Engineer: A lone tryptophan stands out at this site on the target, an AGE family epimerase/isomerase from Eubacteriales.

The target sequence is MDAKYRIDTQENKKFMKDMTQSLLEFGKHFASPAGSAYYLGDDGTPCVDRPRETWITCRMAHVYSMGCMLGYPDSDKLVGKALKGLTGELRDKEFGGWYSGITSDGKILPNKQCYAHAFEILAASSAILARKIRFISCVPGNVDII

The starting design, an 88-residue minibinder, is HRSSFSPESLKEVIRQLAEGDRSSDPAFGLFKFLEGIAEAFRSGELSREEFQDLLIILLLFTFKDIFRPSFSPFSYDEFFRLFEDFPD

Co-folded model of the target and the binder:
């Protein structure tokens, strides 16, 4: 067993921390003006010609909720953007649940996929946990969620 | 005193995430794992450093699952090699 591939070595802990920071930086431009999440290109640029989708938006709420707990700057604001999308344009306010997405020209994709709703639960739960753990002092604010 | 976070339970979560399953089970597993480490941290079973180390692992697996088609800042082979040394 090669010790440099163990997760508990100082070299590998630093590698994972550096990777985490790079990934959080990569994903931080996900939000549309309405808060729903774009697919991201290879450099983190939003793919504005692709639909904004609920499952991506939920996972961004989850990821940046963990960013809050890790002290990554502005993560609380990014969670807020994702939750704005989930409580706004992605929500089917008439019949309940969430659409699968919205096309670049504003067409609702009304198909409500089971796994998208599971990730919506994950997003809300992660945001609640981040607020409970917010003793990480560099993360300001309070985000009300569902 | 940390029985909820044995190498076997973590290895199973990692395996499920690495398979790229889009069903509800991986999402529920992510939540249960996050809830568990958060509660262990609040109760004092995990130190702040231990909690942050586990959060980093969870985030990297979640990121792989979320950004898989559009982002790879390093080889997923390099990432998964970090977890091959978990005891069975």

Analyst: Every structure and outcome here comes from computation, with no laboratory measurement behind it.

Engineer: How does valine in place of the binder's Ala38, in helix 2, change affinity?

Analyst: It probably raises it. The starting design has no reliable placement, whereas this mutant docks with Val38 against target Met69 and Ile133. The larger nonpolar side chain plausibly fills space that alanine leaves empty. This becomes the best design so far.

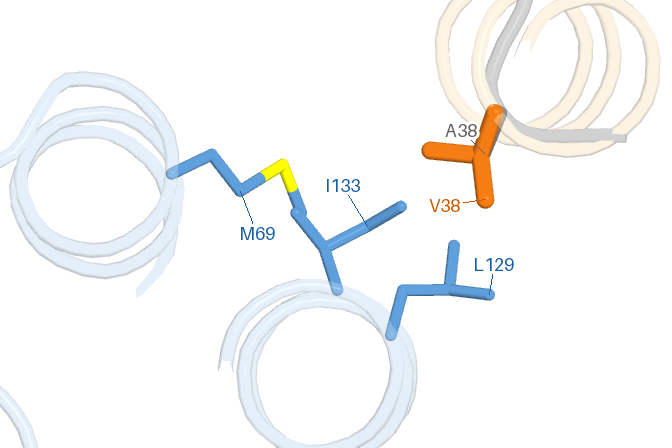
Valine (orange) in place of binder Ala38 (gray), with target Met69, Leu129 and Ile133 (blue). Each close-up shows one of several predicted models, with close polar atoms joined by dashes; a bond that most other predictions lack is treated as absent in the text.

Engineer: Suppose the binder takes glutamine in place of Leu10, threonine in place of Val38 and serine in place of Leu55. What happens to binding?

Analyst: It is predicted to weaken, and the placement becomes uncertain. Leu10 in helix 1 meets target Ile7, while Leu55 in helix 3 meets target Met66, Met69 and Leu70. All three swaps make nonpolar contact residues polar, so any could be responsible.

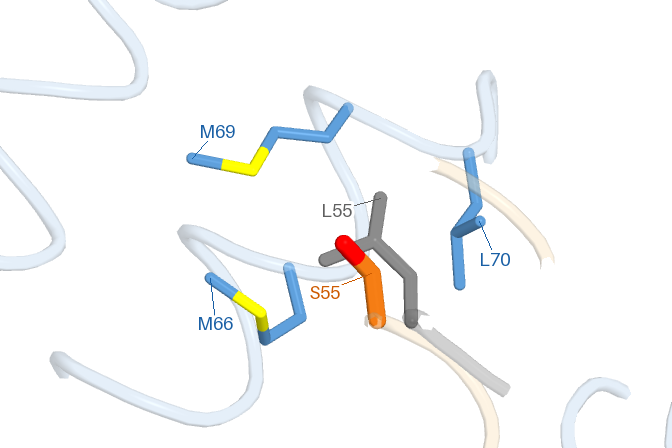
Serine in place of binder Leu55, with target Met66, Met69 and Leu70.

Engineer: With tyrosine in place of Ile56, tryptophan in place of Phe67 and tyrosine in place of Phe71, does the mutant bind more tightly than the best design so far?

Analyst: No, less tightly by prediction, with no dependable docking. In helix 3, Ile56 touches target Met16, Lys17 and Leu70, and Phe67 touches target Leu23, Phe26 and Leu40. Bulkier rings may crowd either spot. Loop residue Phe71 has no consistent partner at this stage.

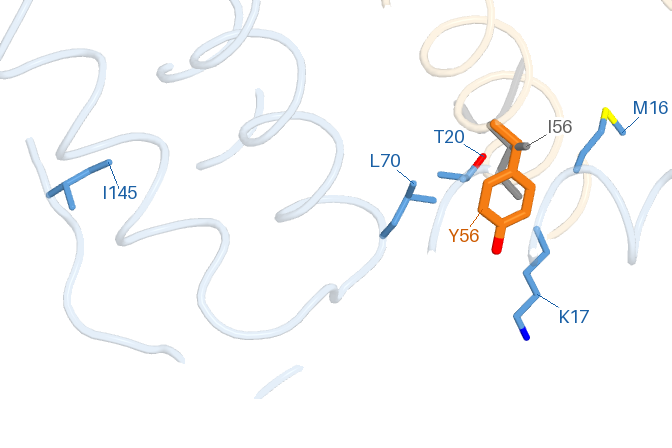
Tyrosine in place of binder Ile56, with target Met16, Lys17, Thr20 and Leu70.

Engineer: Do valine in place of Ala27, histidine in place of Leu58 and aspartate in place of Phe83 reduce the binder's affinity?

Analyst: Yes, predicted affinity falls, and no clear arrangement emerges. Ala27 in helix 2 nestles against target Ala118, Phe119 and Leu122. Leu58 in helix 3 meets target Met66, and Phe83 in helix 4 meets target Ile7. Crowding or buried polar groups could explain it.

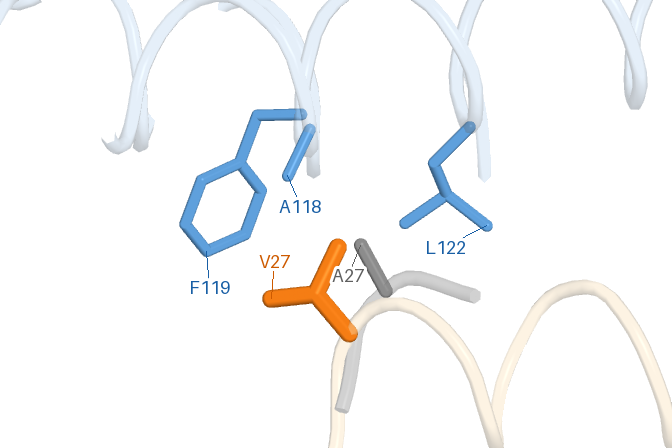
Valine in place of binder Ala27, with target Ala118, Phe119 and Leu122.

Engineer: Can you tell me whether threonine in place of binder Arg48, with tyrosine in place of Phe74, improves or worsens binding?

Analyst: It worsens modelled binding and leaves the docking unresolved. Threonine cannot keep the salt bridge from Arg48, in helix 3, to target Asp144. Tyrosine adds a hydroxyl where loop residue Phe74 meets target Met19 and Ser22. Either may matter.

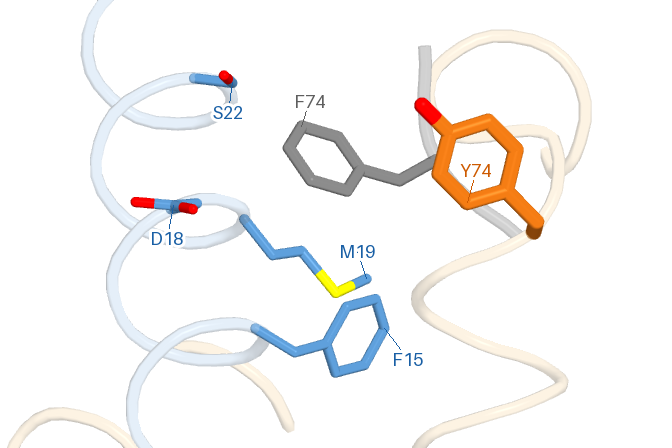
Tyrosine in place of binder Phe74, overlaid on the earlier pose, with target Phe15, Met19 and Ser22.

Engineer: How do alanine in place of Phe31, isoleucine in place of Leu58 and methionine in place of Leu60 change the binder's affinity?

Analyst: They probably lower it, and the modelled placement turns unreliable. Alanine removes the helix 2 ring lying against target Ser125 and Leu129. The helix 3 swaps may also disturb Leu58's fit against target Met66 and Leu60's against target Met16 and Met19.

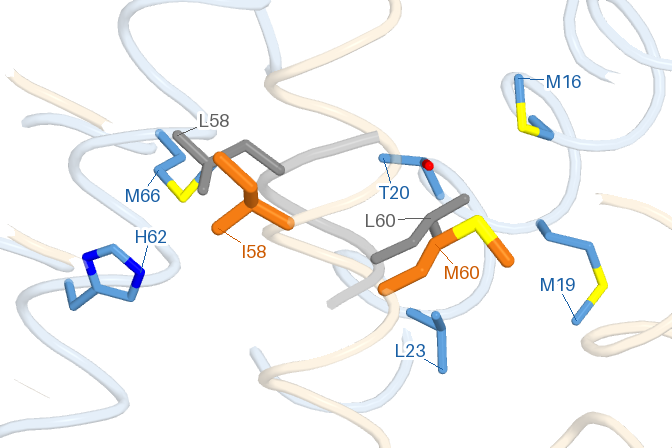
Methionine in place of binder Leu60 and isoleucine in place of Leu58, with target Met16, Met19 and Met66.

Engineer: Suppose the binder's loop gets valine in place of Phe71 and methionine in place of Phe74. What happens?

Analyst: Binding is expected to weaken, with no settled position. Phe74's ring may be missed at target Met19 and Ser22. Phe71 lacks a lasting partner, so contacts cannot explain any share it has.

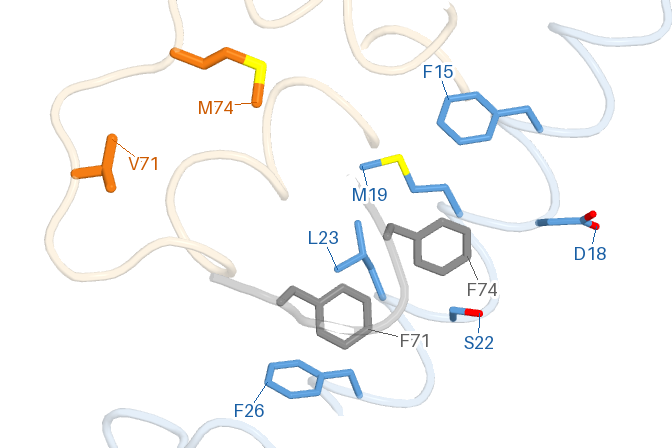
Valine in place of binder Phe71 and methionine in place of Phe74, overlaid on the earlier pose, with target Met19, Ser22 and Phe26.

Engineer: Does the binder hold more tightly with arginine in place of Asp53, methionine in place of Ile56 and isoleucine in place of Leu59, all in helix 3?

Analyst: Yes, far more tightly in the prediction. Position 53 trades a salt bridge with target Lys13 for packing against target Ile7 and a hydrogen bond to Asn12. Met56 keeps the old partners and adds target Thr20, while Ile59 adds target Val63 to Thr20, Leu24 and Met66. The binder shifts, perhaps seating this helix more snugly. No swap earns the credit alone, and all three carry forward.

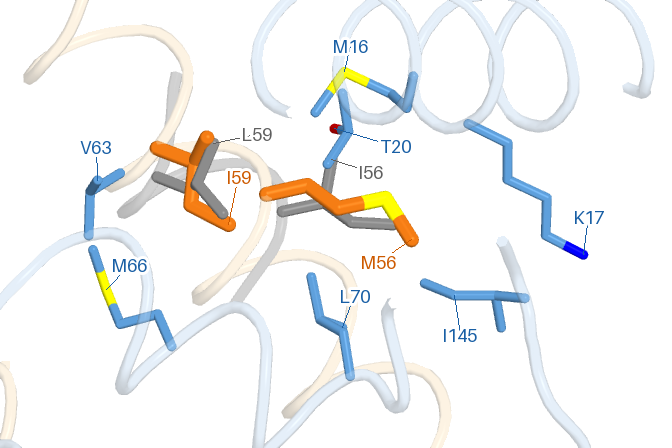
Isoleucine in place of binder Leu59 and methionine in place of Ile56, with target Met16, Thr20, Val63 and Met66.

Engineer: Does tyrosine in place of Ile57, in the same helix, reduce affinity?

Analyst: Yes, it reduces predicted affinity. Isoleucine only grazes target Met16, and tyrosine rests against it, but binder Ile59 loses target Val63 and binder Arg53 nears the target's positive Lys13. The ring may nudge the helix out of position.

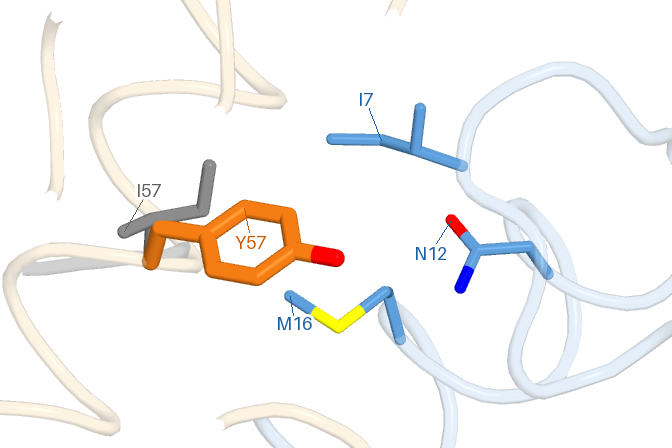
Tyrosine in place of binder Ile57, with target Ile7, Asn12 and Met16.

Engineer: Is the binder better or worse with leucine in place of Phe63, aspartate in place of Ser70 and asparagine in place of Asp85?

Analyst: Its predicted binding is far worse. In helix 3, Leu63 gains target Met60 but loses the ring's contacts with target Leu24, Phe26 and Gly27. In the loops, Asp70 brings negative charge beside target Asp42, and Asn85 loosens contact with target Ile7. Lost packing and repulsion may both contribute.

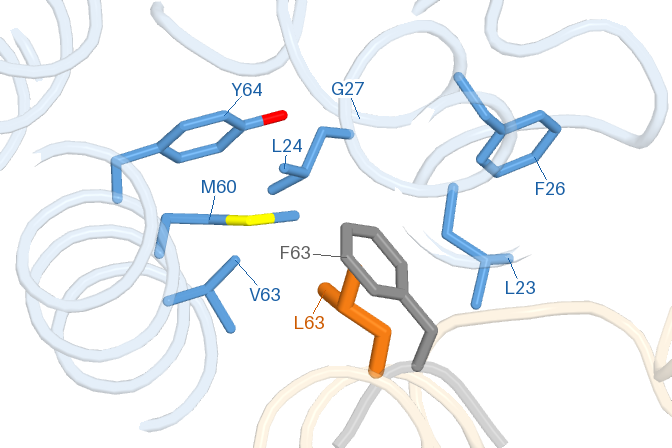
Leucine in place of binder Phe63, with target Leu23, Leu24, Phe26 and Val63.

Engineer: How does valine in place of Arg22, in a binder loop, change affinity?

Analyst: It is expected to lower it sharply. Arginine lies against target Tyr115, whereas valine finds no regular partner, and some distant contacts also lapse. A long, positive side chain can pair well with an aromatic ring, which valine probably cannot reach.

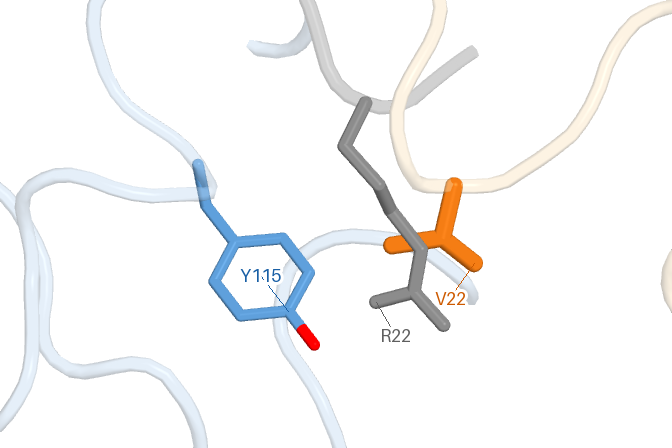
Valine in place of binder Arg22, with target Tyr115.

Engineer: Suppose the binder has glutamate in place of Phe41, serine in place of Arg53 and tryptophan in place of Phe67. What follows?

Analyst: Modelled binding weakens greatly. Position 41, in helix 2, loses target Ile133, a poor partner for a charge. Ser53 gives up target Ile7 and Asn12 and merely brushes Met16. Trp67 adds target Met60, apparently without compensating.

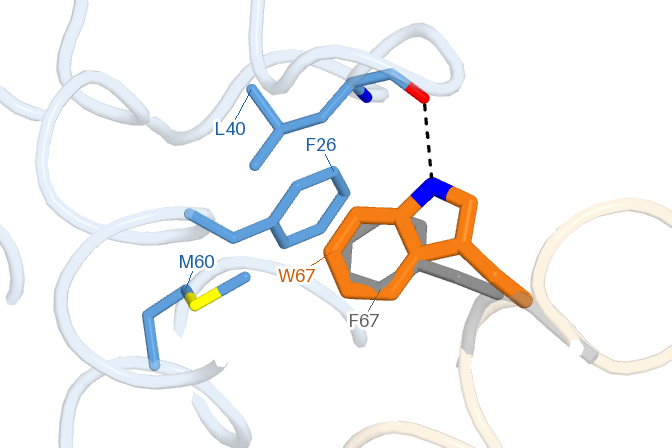
Tryptophan in place of binder Phe67, with target Phe26, Leu40 and Met60.

Engineer: With isoleucine in place of Leu34, serine in place of Arg53 and isoleucine in place of Phe63, does the mutant bind more tightly than the best design so far?

Analyst: No, far less tightly, as computed. Leu34 in helix 2 sits against target Met66, Met69, Ser126 and Leu129, while isoleucine makes only glancing contacts. Ser53 loses the hydrogen bond to target Asn12, and Ile63 retains only target Leu23 and Val63. The binder also shifts, so the blame is hard to divide.

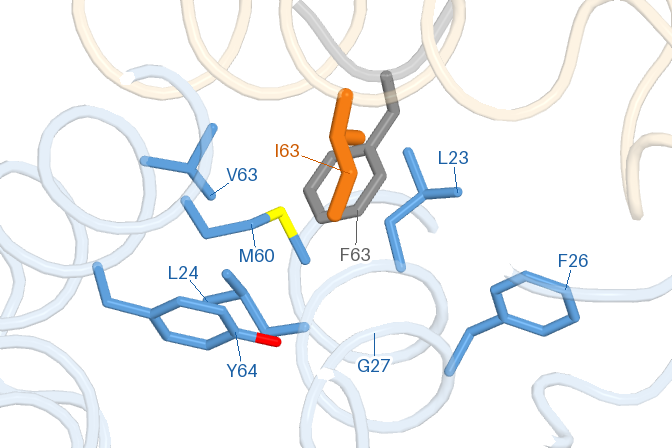
Isoleucine in place of binder Phe63, with target Leu23, Phe26 and Val63.

Engineer: Does valine in place of Leu30, in helix 2, reduce the binder's affinity?

Analyst: Yes, predicted affinity drops steeply. Leucine presses against target Leu122, while valine only skims it and target His62. Helix 3 sheds contacts too, suggesting that leucine's extra reach helps seat the wider interface.

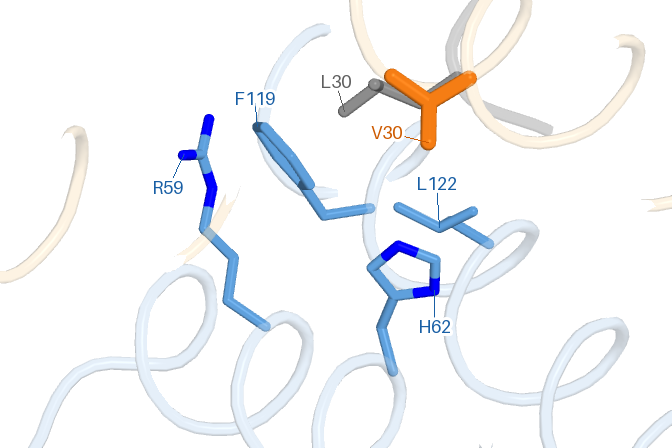
Valine in place of binder Leu30, with target His62, Phe119 and Leu122.

Engineer: Can you tell me whether valine in place of Glu49 and glutamate in place of Gln52, in binder helix 3, improve or worsen binding?

Analyst: They improve predicted binding, and both carry forward. Position 52 keeps target Leu70 and adds Phe135, while binder Thr62 and Phe67 gain target Arg59 and Tyr39, respectively. Yet position 49 loses its salt bridge to target Lys13, and helix 2 loses some packing, so the contacts only partly explain the gain.

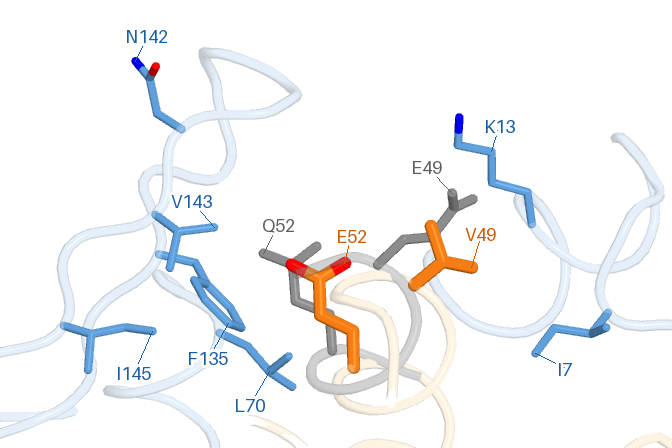
Glutamate in place of binder Gln52 and valine in place of Glu49, with target Lys13, Leu70 and Phe135.

Engineer: How does leucine in place of Ile66, in that helix, change affinity?

Analyst: The prediction is that it lowers it. Both side chains touch target Arg59 and the site's tryptophan, Trp55. Branching may matter, but those contacts do not explain the loss. Elsewhere, binder Asp85 approaches target Asp8, a possible repulsion.

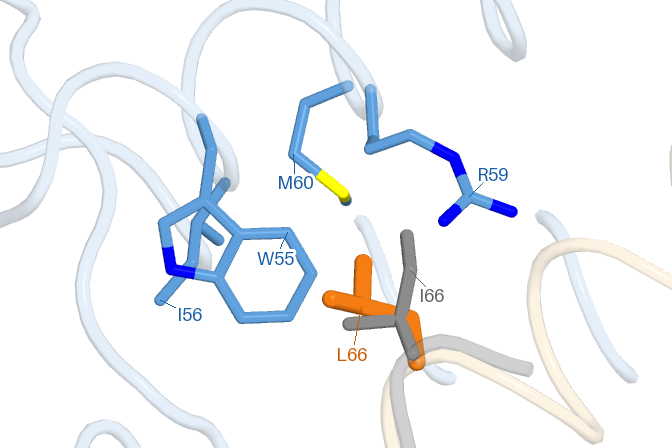
Leucine in place of binder Ile66, with target Trp55 and Arg59.

Engineer: Suppose the binder carries isoleucine in place of Ala27 and tyrosine in place of Phe67. What happens to binding?

Analyst: It is predicted to weaken. Both keep their partners, with Ile27 adding target Tyr115 and Tyr67 adding target Met60. However, binder Glu78 loses its hydrogen bond to target Tyr5, and binder Asp85 leaves target Ile7. Extra bulk may cost fit elsewhere.

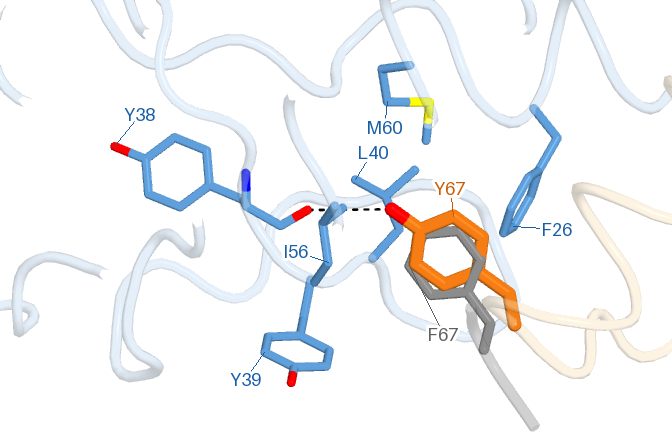
Tyrosine in place of binder Phe67, with target Phe26, Tyr39, Leu40 and Met60.

Engineer: Which design is best overall?

Analyst: The one carrying Val38, Val49, Glu52, Arg53, Met56 and Ile59. It is predicted to bind far better than the start, with a confidently modelled interface.

Its sequence is HRSSFSPESLKEVIRQLAEGDRSSDPAFGLFKFLEGIVEAFRSGELSRVEFERLLMILILFTFKDIFRPSFSPFSYDEFFRLFEDFPD

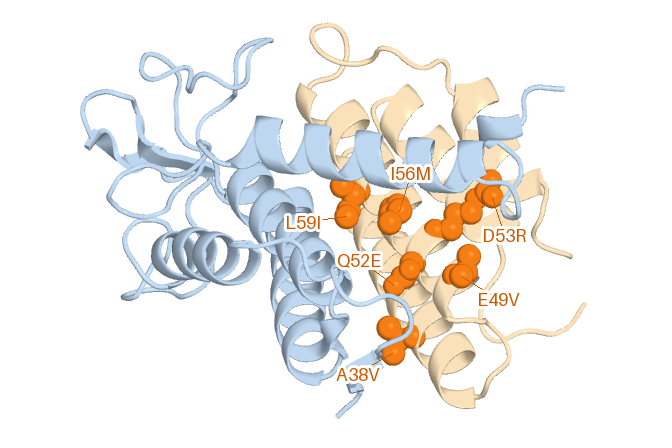
The final complex, with the target pale blue, the binder pale orange and side chains that differ from the start as orange spheres.

Engineer: What does this target want from a binder?

Analyst: The predictions favor a closely fitted, mostly nonpolar face on binder helices 2 and 3. Single swaps support arginine at 22 against target Tyr115, leucine's reach at 30 toward target Leu122, valine at 38 against target Leu129 and Ile133, and isoleucine at 57 and 66.

Grouped swaps give less certain support to a small Ala27, aromatic Phe31, Phe41, Phe63, Phe67 and Phe74, and nonpolar Leu34, Leu55, Met56, Leu58, Ile59 and Leu60 on the binder. Its Arg48 and Arg53 add hydrogen bonds.

The predictions disfavor shortening the packing residues, making them polar, placing like charges together, or adding bulk at binder positions 27, 57 and 67, even where the larger side chain touches more of the target.